Side-chain swaps in a nanobody against an MLT-like kinase

The target is mitogen-activated protein kinase kinase kinase MLT-like, from Eumetazoa.

Target sequence: MLFTQLQIEDFEFFEKLGSGSFGSVYRARWISQNKEVAIKKVLSLDKEAEILGVLSHRNIIHFYGAIINAPNFCLITEYAKHGSLHDYLVNHELDFLQILTWSEQIALGISYLHNEAPFTIIHRDLKSKNVVITGDMVVKLCDFGSSRYLDQTTKMSLAGTFPWMAPEVNRKL

Starting nanobody, numbered sequentially rather than by an antibody scheme: QLQLVESGGGLVQAGGSMRLSCAASRNVELYIVGWHRQAPGKQRELVAKIIMFFEYYADSVKGRFTISRDNTKNTVYLQMNSLKVEDTAVYYCAARRAVFSPEYWGQGTQVTVSS

A model of the two together, with the target as the first chain:
Amino acid sequence: MLFTQLQIEDFEFFEKLGSGSFGSVYRARWISQNKEVAIKKVLSLDKEAEILGVLSHRNIIHFYGAIINAPNFCLITEYAKHGSLHDYLVNHELDFLQILTWSEQIALGISYLHNEAPFTIIHRDLKSKNVVITGDMVVKLCDFGSSRYLDQTTKMSLAGTFPWMAPEVNRKL
Amino acid sequence: QLQLVESGGGLVQAGGSMRLSCAASRNVELYIVGWHRQAPGKQRELVAKIIMFFEYYADSVKGRFTISRDNTKNTVYLQMNSLKVEDTAVYYCAARRAVFSPEYWGQGTQVTVSS
Repeated sequence: MLFTQLQIEDFEFFEKLGSGSFGSVYRARWISQNKEVAIKKVLSLDKEAEILGVLSHRNIIHFYGAIINAPNFCLITEYAKHGSLHDYLVNHELDFLQILTWSEQIALGISYLHNEAPFTIIHRDLKSKNVVITGDMVVKLCDFGSSRYLDQTTKMSLAGTFPWMAPEVNRKL
Repeated sequence: QLQLVESGGGLVQAGGSMRLSCAASRNVELYIVGWHRQAPGKQRELVAKIIMFFEYYADSVKGRFTISRDNTKNTVYLQMNSLKVEDTAVYYCAARRAVFSPEYWGQGTQVTVSS
């Protein structure tokens, strides 16, 4: 597998952060690592886990691993203390420097997805609700459930880069 | 301080069904809640547990027992179907916040399966 496999018992759960058609999200503590994480319950690990597993950039939500206990699947990512950019802007005014800084960070994340990731990735749902703010005031792109590889029609035969995903990670793909 | 009270035990014929309830003094949605049993002369063993939306079952009860939680009633259930004489035991509810946290126990409810 391209990512670390984790167990539900590795975490101490806290509040639900949100829910929607793509799953419920919880704040948790990764006990052995002494680290706050976000845990997203998903119906399957197909597209979003595949995409997150190949991404590594300062302005992309960090992915720690997944729980694969069919029929229960979870994605484990870093926790963004200040929530979404959308919600943050409801109650905060940004000064000019902060606007420039966060705009640059978003652009760097998008540039990474388009030009530097192992495959070109189109987010397809890039909005302020899918940009989150860490405790260090760094913005990161999240929510890759609607994303796809740009070059699927011409590069799918070369998807042998990820053959373990094609034979069905488990019976719940 | 968390208090747990089991109920629903009693006498049942082999092949029958029974549902145990574990009423908690507060919401236990974020707790690891398990059912354990202790047959006469035997060590206490985990039967089932629920953590968030995950369920675990001992091999001896898979397919026959189901754990569930109703957060509006602060209650965790153990539905026991296709009961066998070897399921006879005192059944205990236990809960803890996380793997290494202190564990709270109920006083138990007797389940007796007659042949």

All structures and binding effects described here, however plausible, are computed predictions and not measurements.

Q: Would the F53R variant, altered in the binder's CDR2, be preferred over the starting design for engaging the target?

A: No, the start is predicted to bind far better and remains the running best. Its F53 rests against target K41, N72 and C74, whereas the arginine variant cannot be placed reliably. A positive charge is probably a poor substitute for a ring so close to target K41.

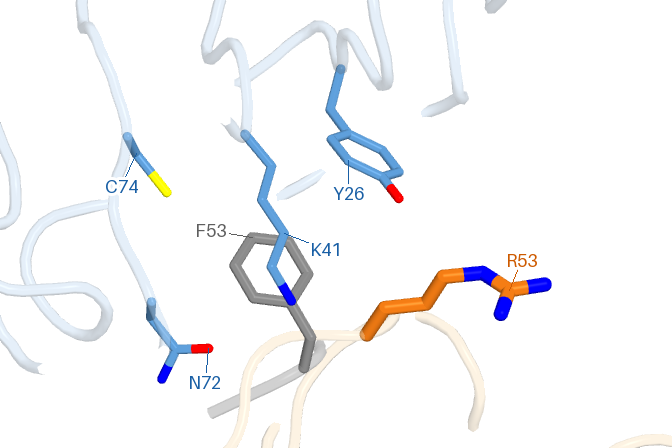
F53R beside target Y26, K41, N72 and C74, with the old side chain gray, the new one orange and target residues blue. Only one of the repeated predictions is pictured each time, with dashes for its possible hydrogen bonds; the description keeps to bonds found in a majority of the models.

Q: Is complex formation with the target favoured or disfavoured by F53Y?

A: Disfavoured, in the prediction. Tyrosine keeps the ring that meets target K41, N72 and C74, yet no dependable binding arrangement emerges. The added hydroxyl may be hard to accommodate, though there are no trustworthy contacts to confirm this.

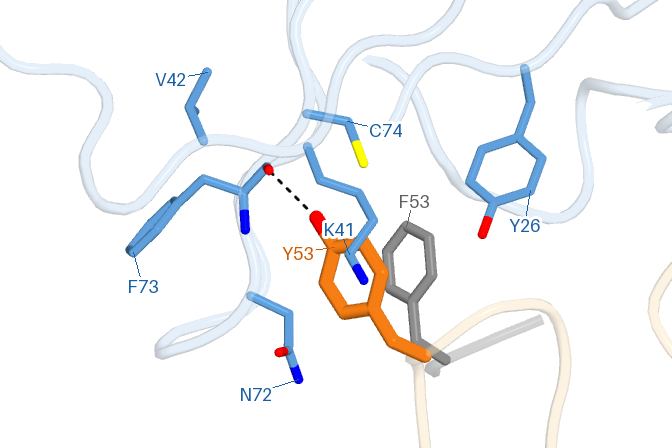
F53Y among target Y26, K41, N72 and C74.

Q: Would F53T help or hurt the interaction with the target?

A: Neither, really: predicted binding is about the same. Threonine gives up the ring's packing but forms a hydrogen bond to target Y26 and a backbone hydrogen bond to target K41. Its neighbours adjust too, with binder F54 gaining target F13 and Y26 while losing I67. Gains and losses seem to cancel, and F53 stays.

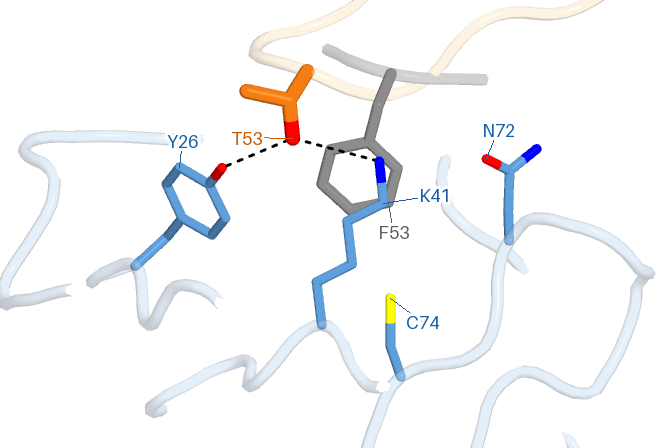
F53T with target Y26, K41, N72 and C74.

Q: Would the CDR3 variant F100M be preferred over the running best?

A: No; neither is predicted to bind better. Binder F100 lies against target I31, which methionine only grazes. Elsewhere, binder F53 reaches target Y26 and binder R97 gains a salt bridge to target E12. Either these compensate, or the ring contributes little to begin with.

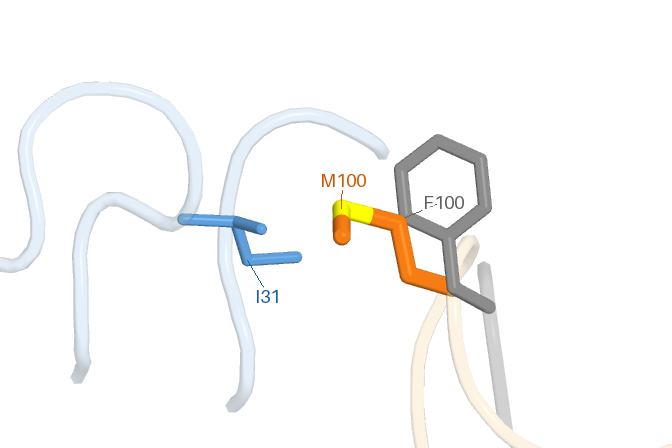
F100M next to target I31.

Q: Is complex formation favoured or disfavoured by L30N, in CDR1?

A: Neither; modelled formation is essentially unaffected. Asparagine sits against target F13 and F14 just as leucine does, and binder F53 picks up target Y26. This position apparently accepts a polar side chain of similar size, but the swap is not kept.

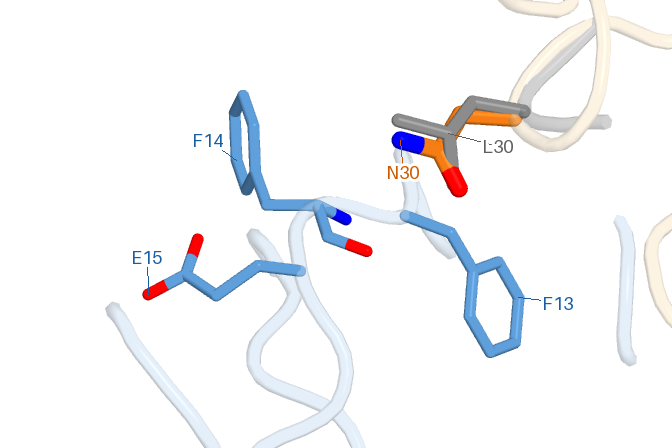
L30N alongside target F13, F14 and E15.

Q: Would V99F, in CDR3, help or hurt the interaction?

A: Hurt, and badly, according to the prediction. The compact valine fits against target E9, while the phenylalanine variant finds no convincing position on the target. A likely reading is that there is too little room here for a bulky ring.

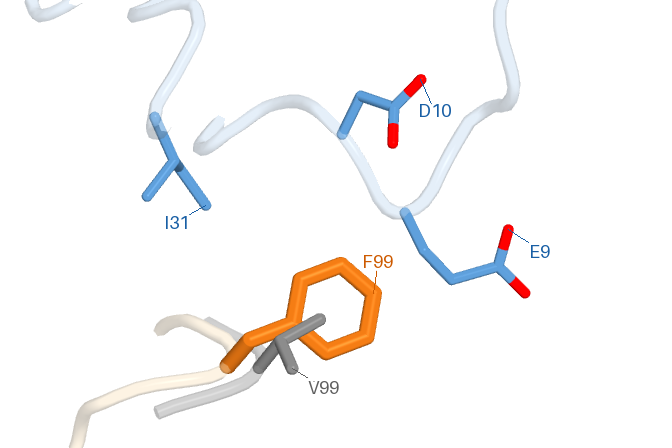
V99F overlaid on the earlier design's pose, with target E9, D10 and I31.

Q: Would the CDR3 variant R97H be preferred over the running best for engaging the target?

A: No, the running best is expected to bind far better. Binder R97 lies along target E12 and donates a hydrogen bond to the backbone of target F13. With histidine, the placement of the binder becomes uncertain. Shorter and mostly uncharged, histidine probably can neither reach that backbone nor complement the acidic side chain nearby.

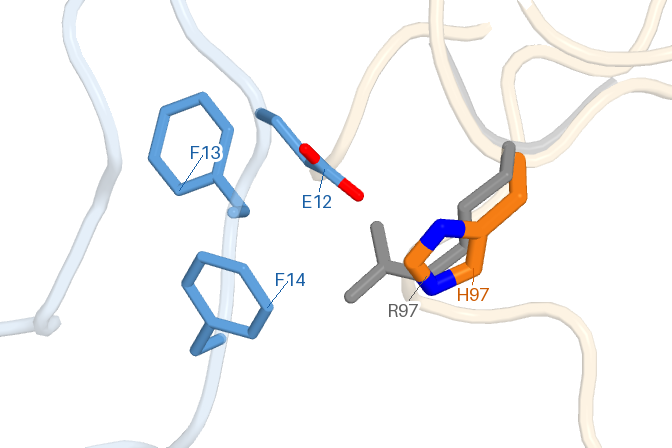
R97H overlaid on the earlier design's pose, with target E12, F13 and F14.

Q: Is complex formation favoured or disfavoured by F54S, in CDR2?

A: Favoured, by prediction, and F54S enters the running best. Phenylalanine touches target I8, I67, N69, N72 and C74, and serine keeps only I8. However, binder F53 now meets target I8, and binder R97 forms a salt bridge with target E12. Removing a large ring may let the rest of the interface settle, a reminder that a side chain with many contacts need not be helping.

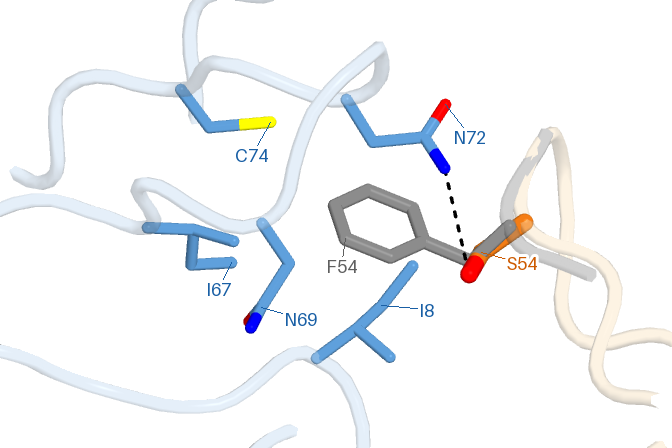
F54S among target I8, I67, N69, N72 and C74.

Q: Would S54D help or hurt the interaction with the target?

A: Hurt: computed binding is weaker, so S54 stays. Aspartate still touches target I8 and adds a hydrogen bond to target N69, while binder F53 gains a backbone hydrogen bond to target N72. These contacts do not explain the decline. One possibility is that stripping water from the charged group costs more than the new bonds repay.

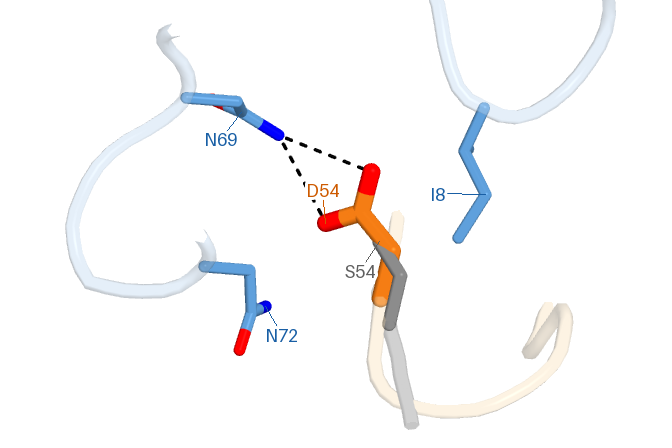
S54D with target I8, N69 and N72.

Q: Would the F53W variant be preferred over the running best?

A: Yes, it is predicted to bind better, and W53 is carried forward with S54. In the serine-bearing design, binder F53 contacts target I8, F13, Y26, K41, N72 and C74, and tryptophan meets the same residues. With no new partners, the gain plausibly comes from the larger ring filling this substantially nonpolar site more completely.

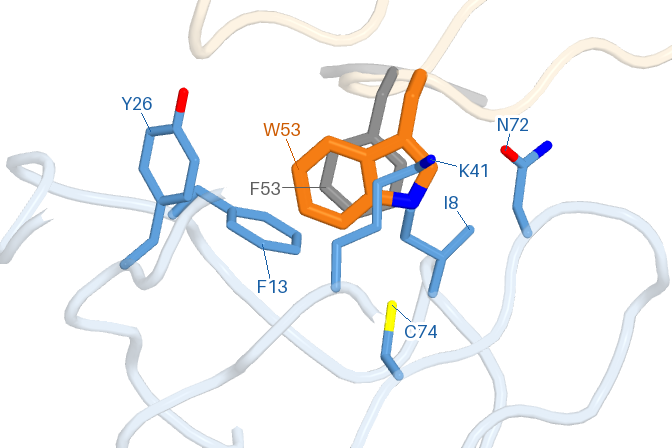
F53W among target I8, F13, Y26, K41, N72 and C74.

Q: Is complex formation favoured or disfavoured by R97K?

A: Neither; the prediction hardly moves, and R97 is retained. Lysine reproduces arginine's packing and salt bridge with target E12, along with the hydrogen bond to the target F13 backbone. This suggests that length and a positive tip matter more than arginine's particular shape.

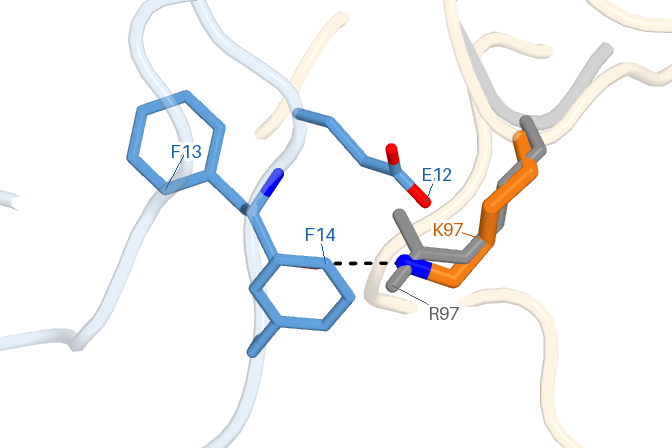
R97K beside target E12, F13 and F14.

Q: Would R97S help or hurt the interaction?

A: Hurt, with a large drop in predicted binding. Serine merely brushes target E12, and both the salt bridge and the hydrogen bond to the target F13 backbone disappear. Its hydroxyl can donate a hydrogen bond in principle, but the side chain is uncharged and presumably too short to do so here.

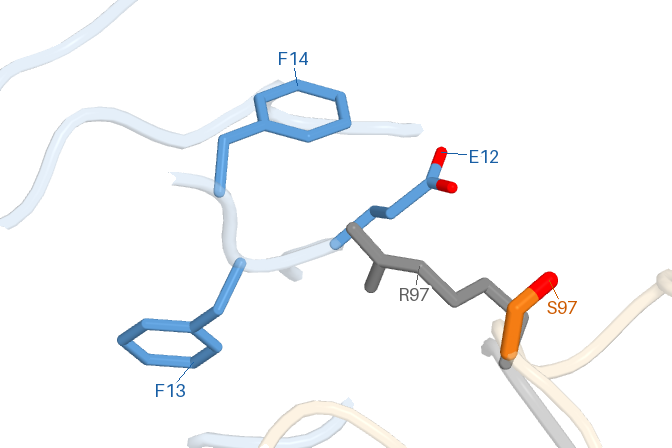
R97S beside target E12, F13 and F14.

Q: Would the L30Y variant be preferred over the running best for engaging the target?

A: No; the two are modelled as binding about equally, so L30 stays. Tyrosine preserves the contacts with target F13 and F14 and extends to target Y26, to no evident benefit. Taken with L30N, this points to a position that is tolerant of both size and polarity.

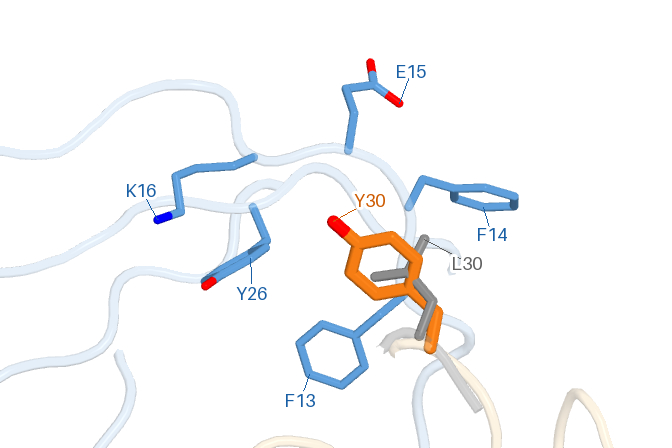
L30Y with target F13, F14, E15, K16 and Y26.

Q: Is complex formation favoured or disfavoured by K49E, in CDR2?

A: Strongly disfavoured, in the model. Binder K49 forms a salt bridge with target E9, whereas glutamate makes no lasting contact with the target. Reversing the charge removes an attraction and probably introduces repulsion between the acidic side chains.

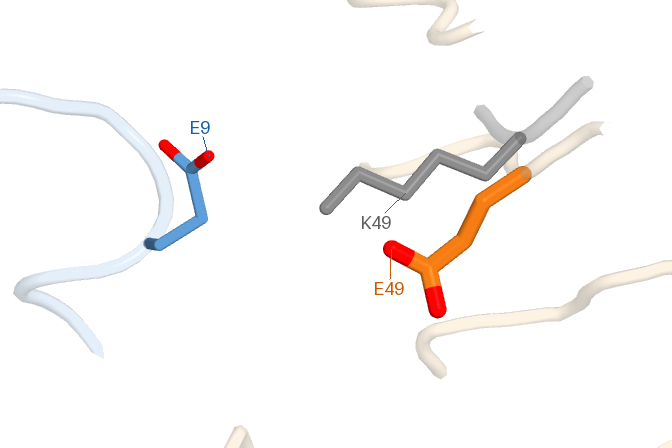
K49E near target E9.

Q: Would R97L help or hurt the interaction with the target?

A: Hurt severely, as predicted binding is far weaker. The variant yields no reliable complex to inspect. Leucine offers nonpolar bulk, but its side chain can form neither arginine's salt bridge with target E12 nor its hydrogen bond to the target F13 backbone, so bulk alone appears insufficient.

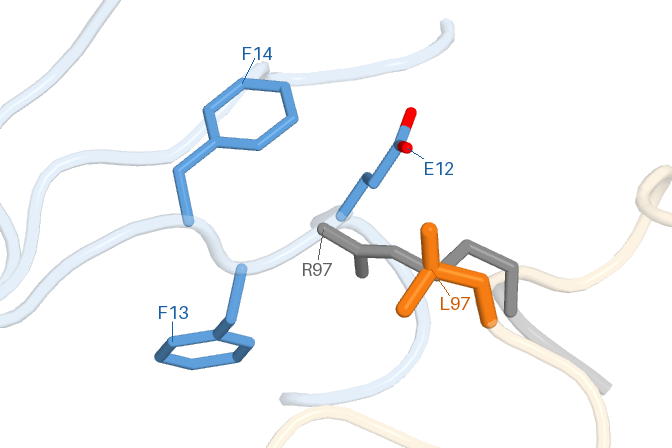
R97L beside target E12, F13 and F14.

Q: Would the CDR2 variant M52V be preferred over the running best?

A: No, the running best has far better computed binding. Its M52 nestles against target I8, F13 and Y26, and valine keeps the aromatic partners but loses I8. That is a modest change in contacts for so large an effect. Methionine's long, flexible chain may follow this nonpolar surface in a way that short, branched valine cannot.

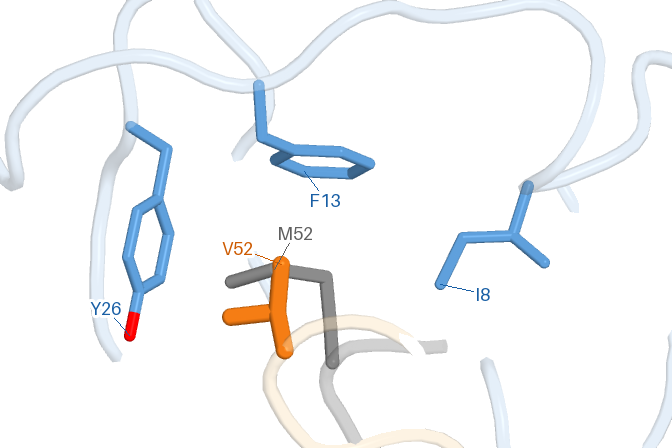
M52V with target I8, F13 and Y26.

Q: Is complex formation favoured or disfavoured by F100D?

A: Favoured, the prediction says, and D100 joins the running best. Before the swap, binder F100 only skims target I31. Aspartate sits against that residue and also forms a salt bridge with target R29. Since uncharged methionine makes little difference here in the starting design, the new charge pair is the likely source of the gain.

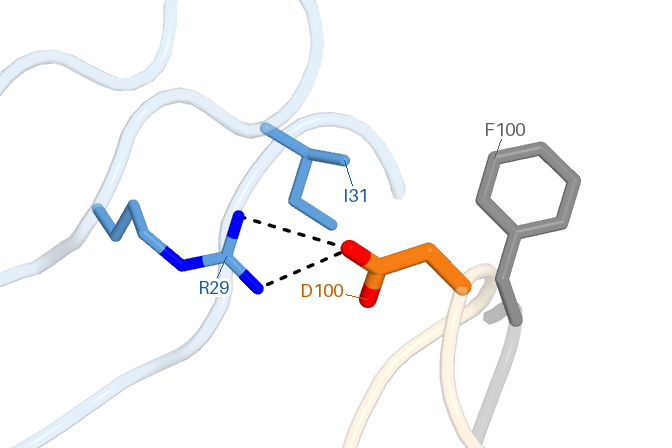
F100D next to target R29 and I31.

The best design overall carries F53W/F54S/F100D and is predicted to bind far better than the start, with a confidently modelled interface.

Its sequence: QLQLVESGGGLVQAGGSMRLSCAASRNVELYIVGWHRQAPGKQRELVAKIIMWSEYYADSVKGRFTISRDNTKNTVYLQMNSLKVEDTAVYYCAARRAVDSPEYWGQGTQVTVSS

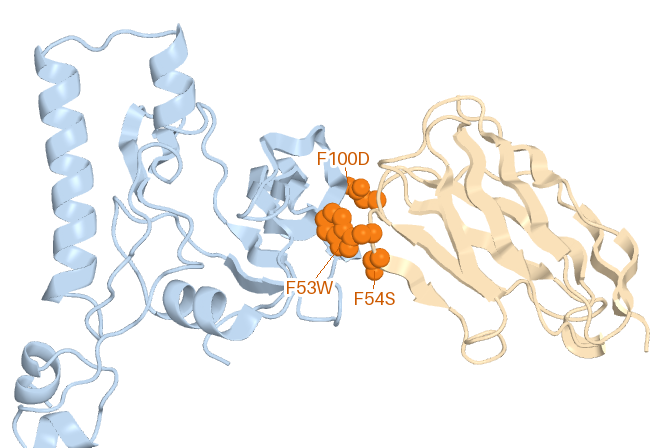
The whole final complex, with the target pale blue, the binder pale orange and the side chains of F53W/F54S/F100D as orange spheres.

For this target, the predictions favour a nonpolar CDR2 patch supported by matched charges. Binder I51, M52 and W53 together cover target I8, F13 and Y26, with W53 also reaching target K41, N72 and C74. Binder position 52 prefers long, flexible methionine to valine. Tryptophan improves on phenylalanine at 53, while in the starting background threonine is tolerated and tyrosine and especially arginine are not. Next to it, position 54 does better with small, neutral serine than with phenylalanine or aspartate.

The favoured charges are lysine at binder position 49 for target E9, arginine or lysine at 97 for target E12 and the F13 backbone, and aspartate at 100 for target R29. Binder position 99 suits a compact side chain such as valine, whereas position 30 accepts leucine, asparagine or tyrosine. The largest predicted penalties, and so the things most worth avoiding, come from reversing the charge at 49, shortening 52 to valine, placing arginine at 53, giving up the long positive side chain at 97 and putting a bulky ring at 99.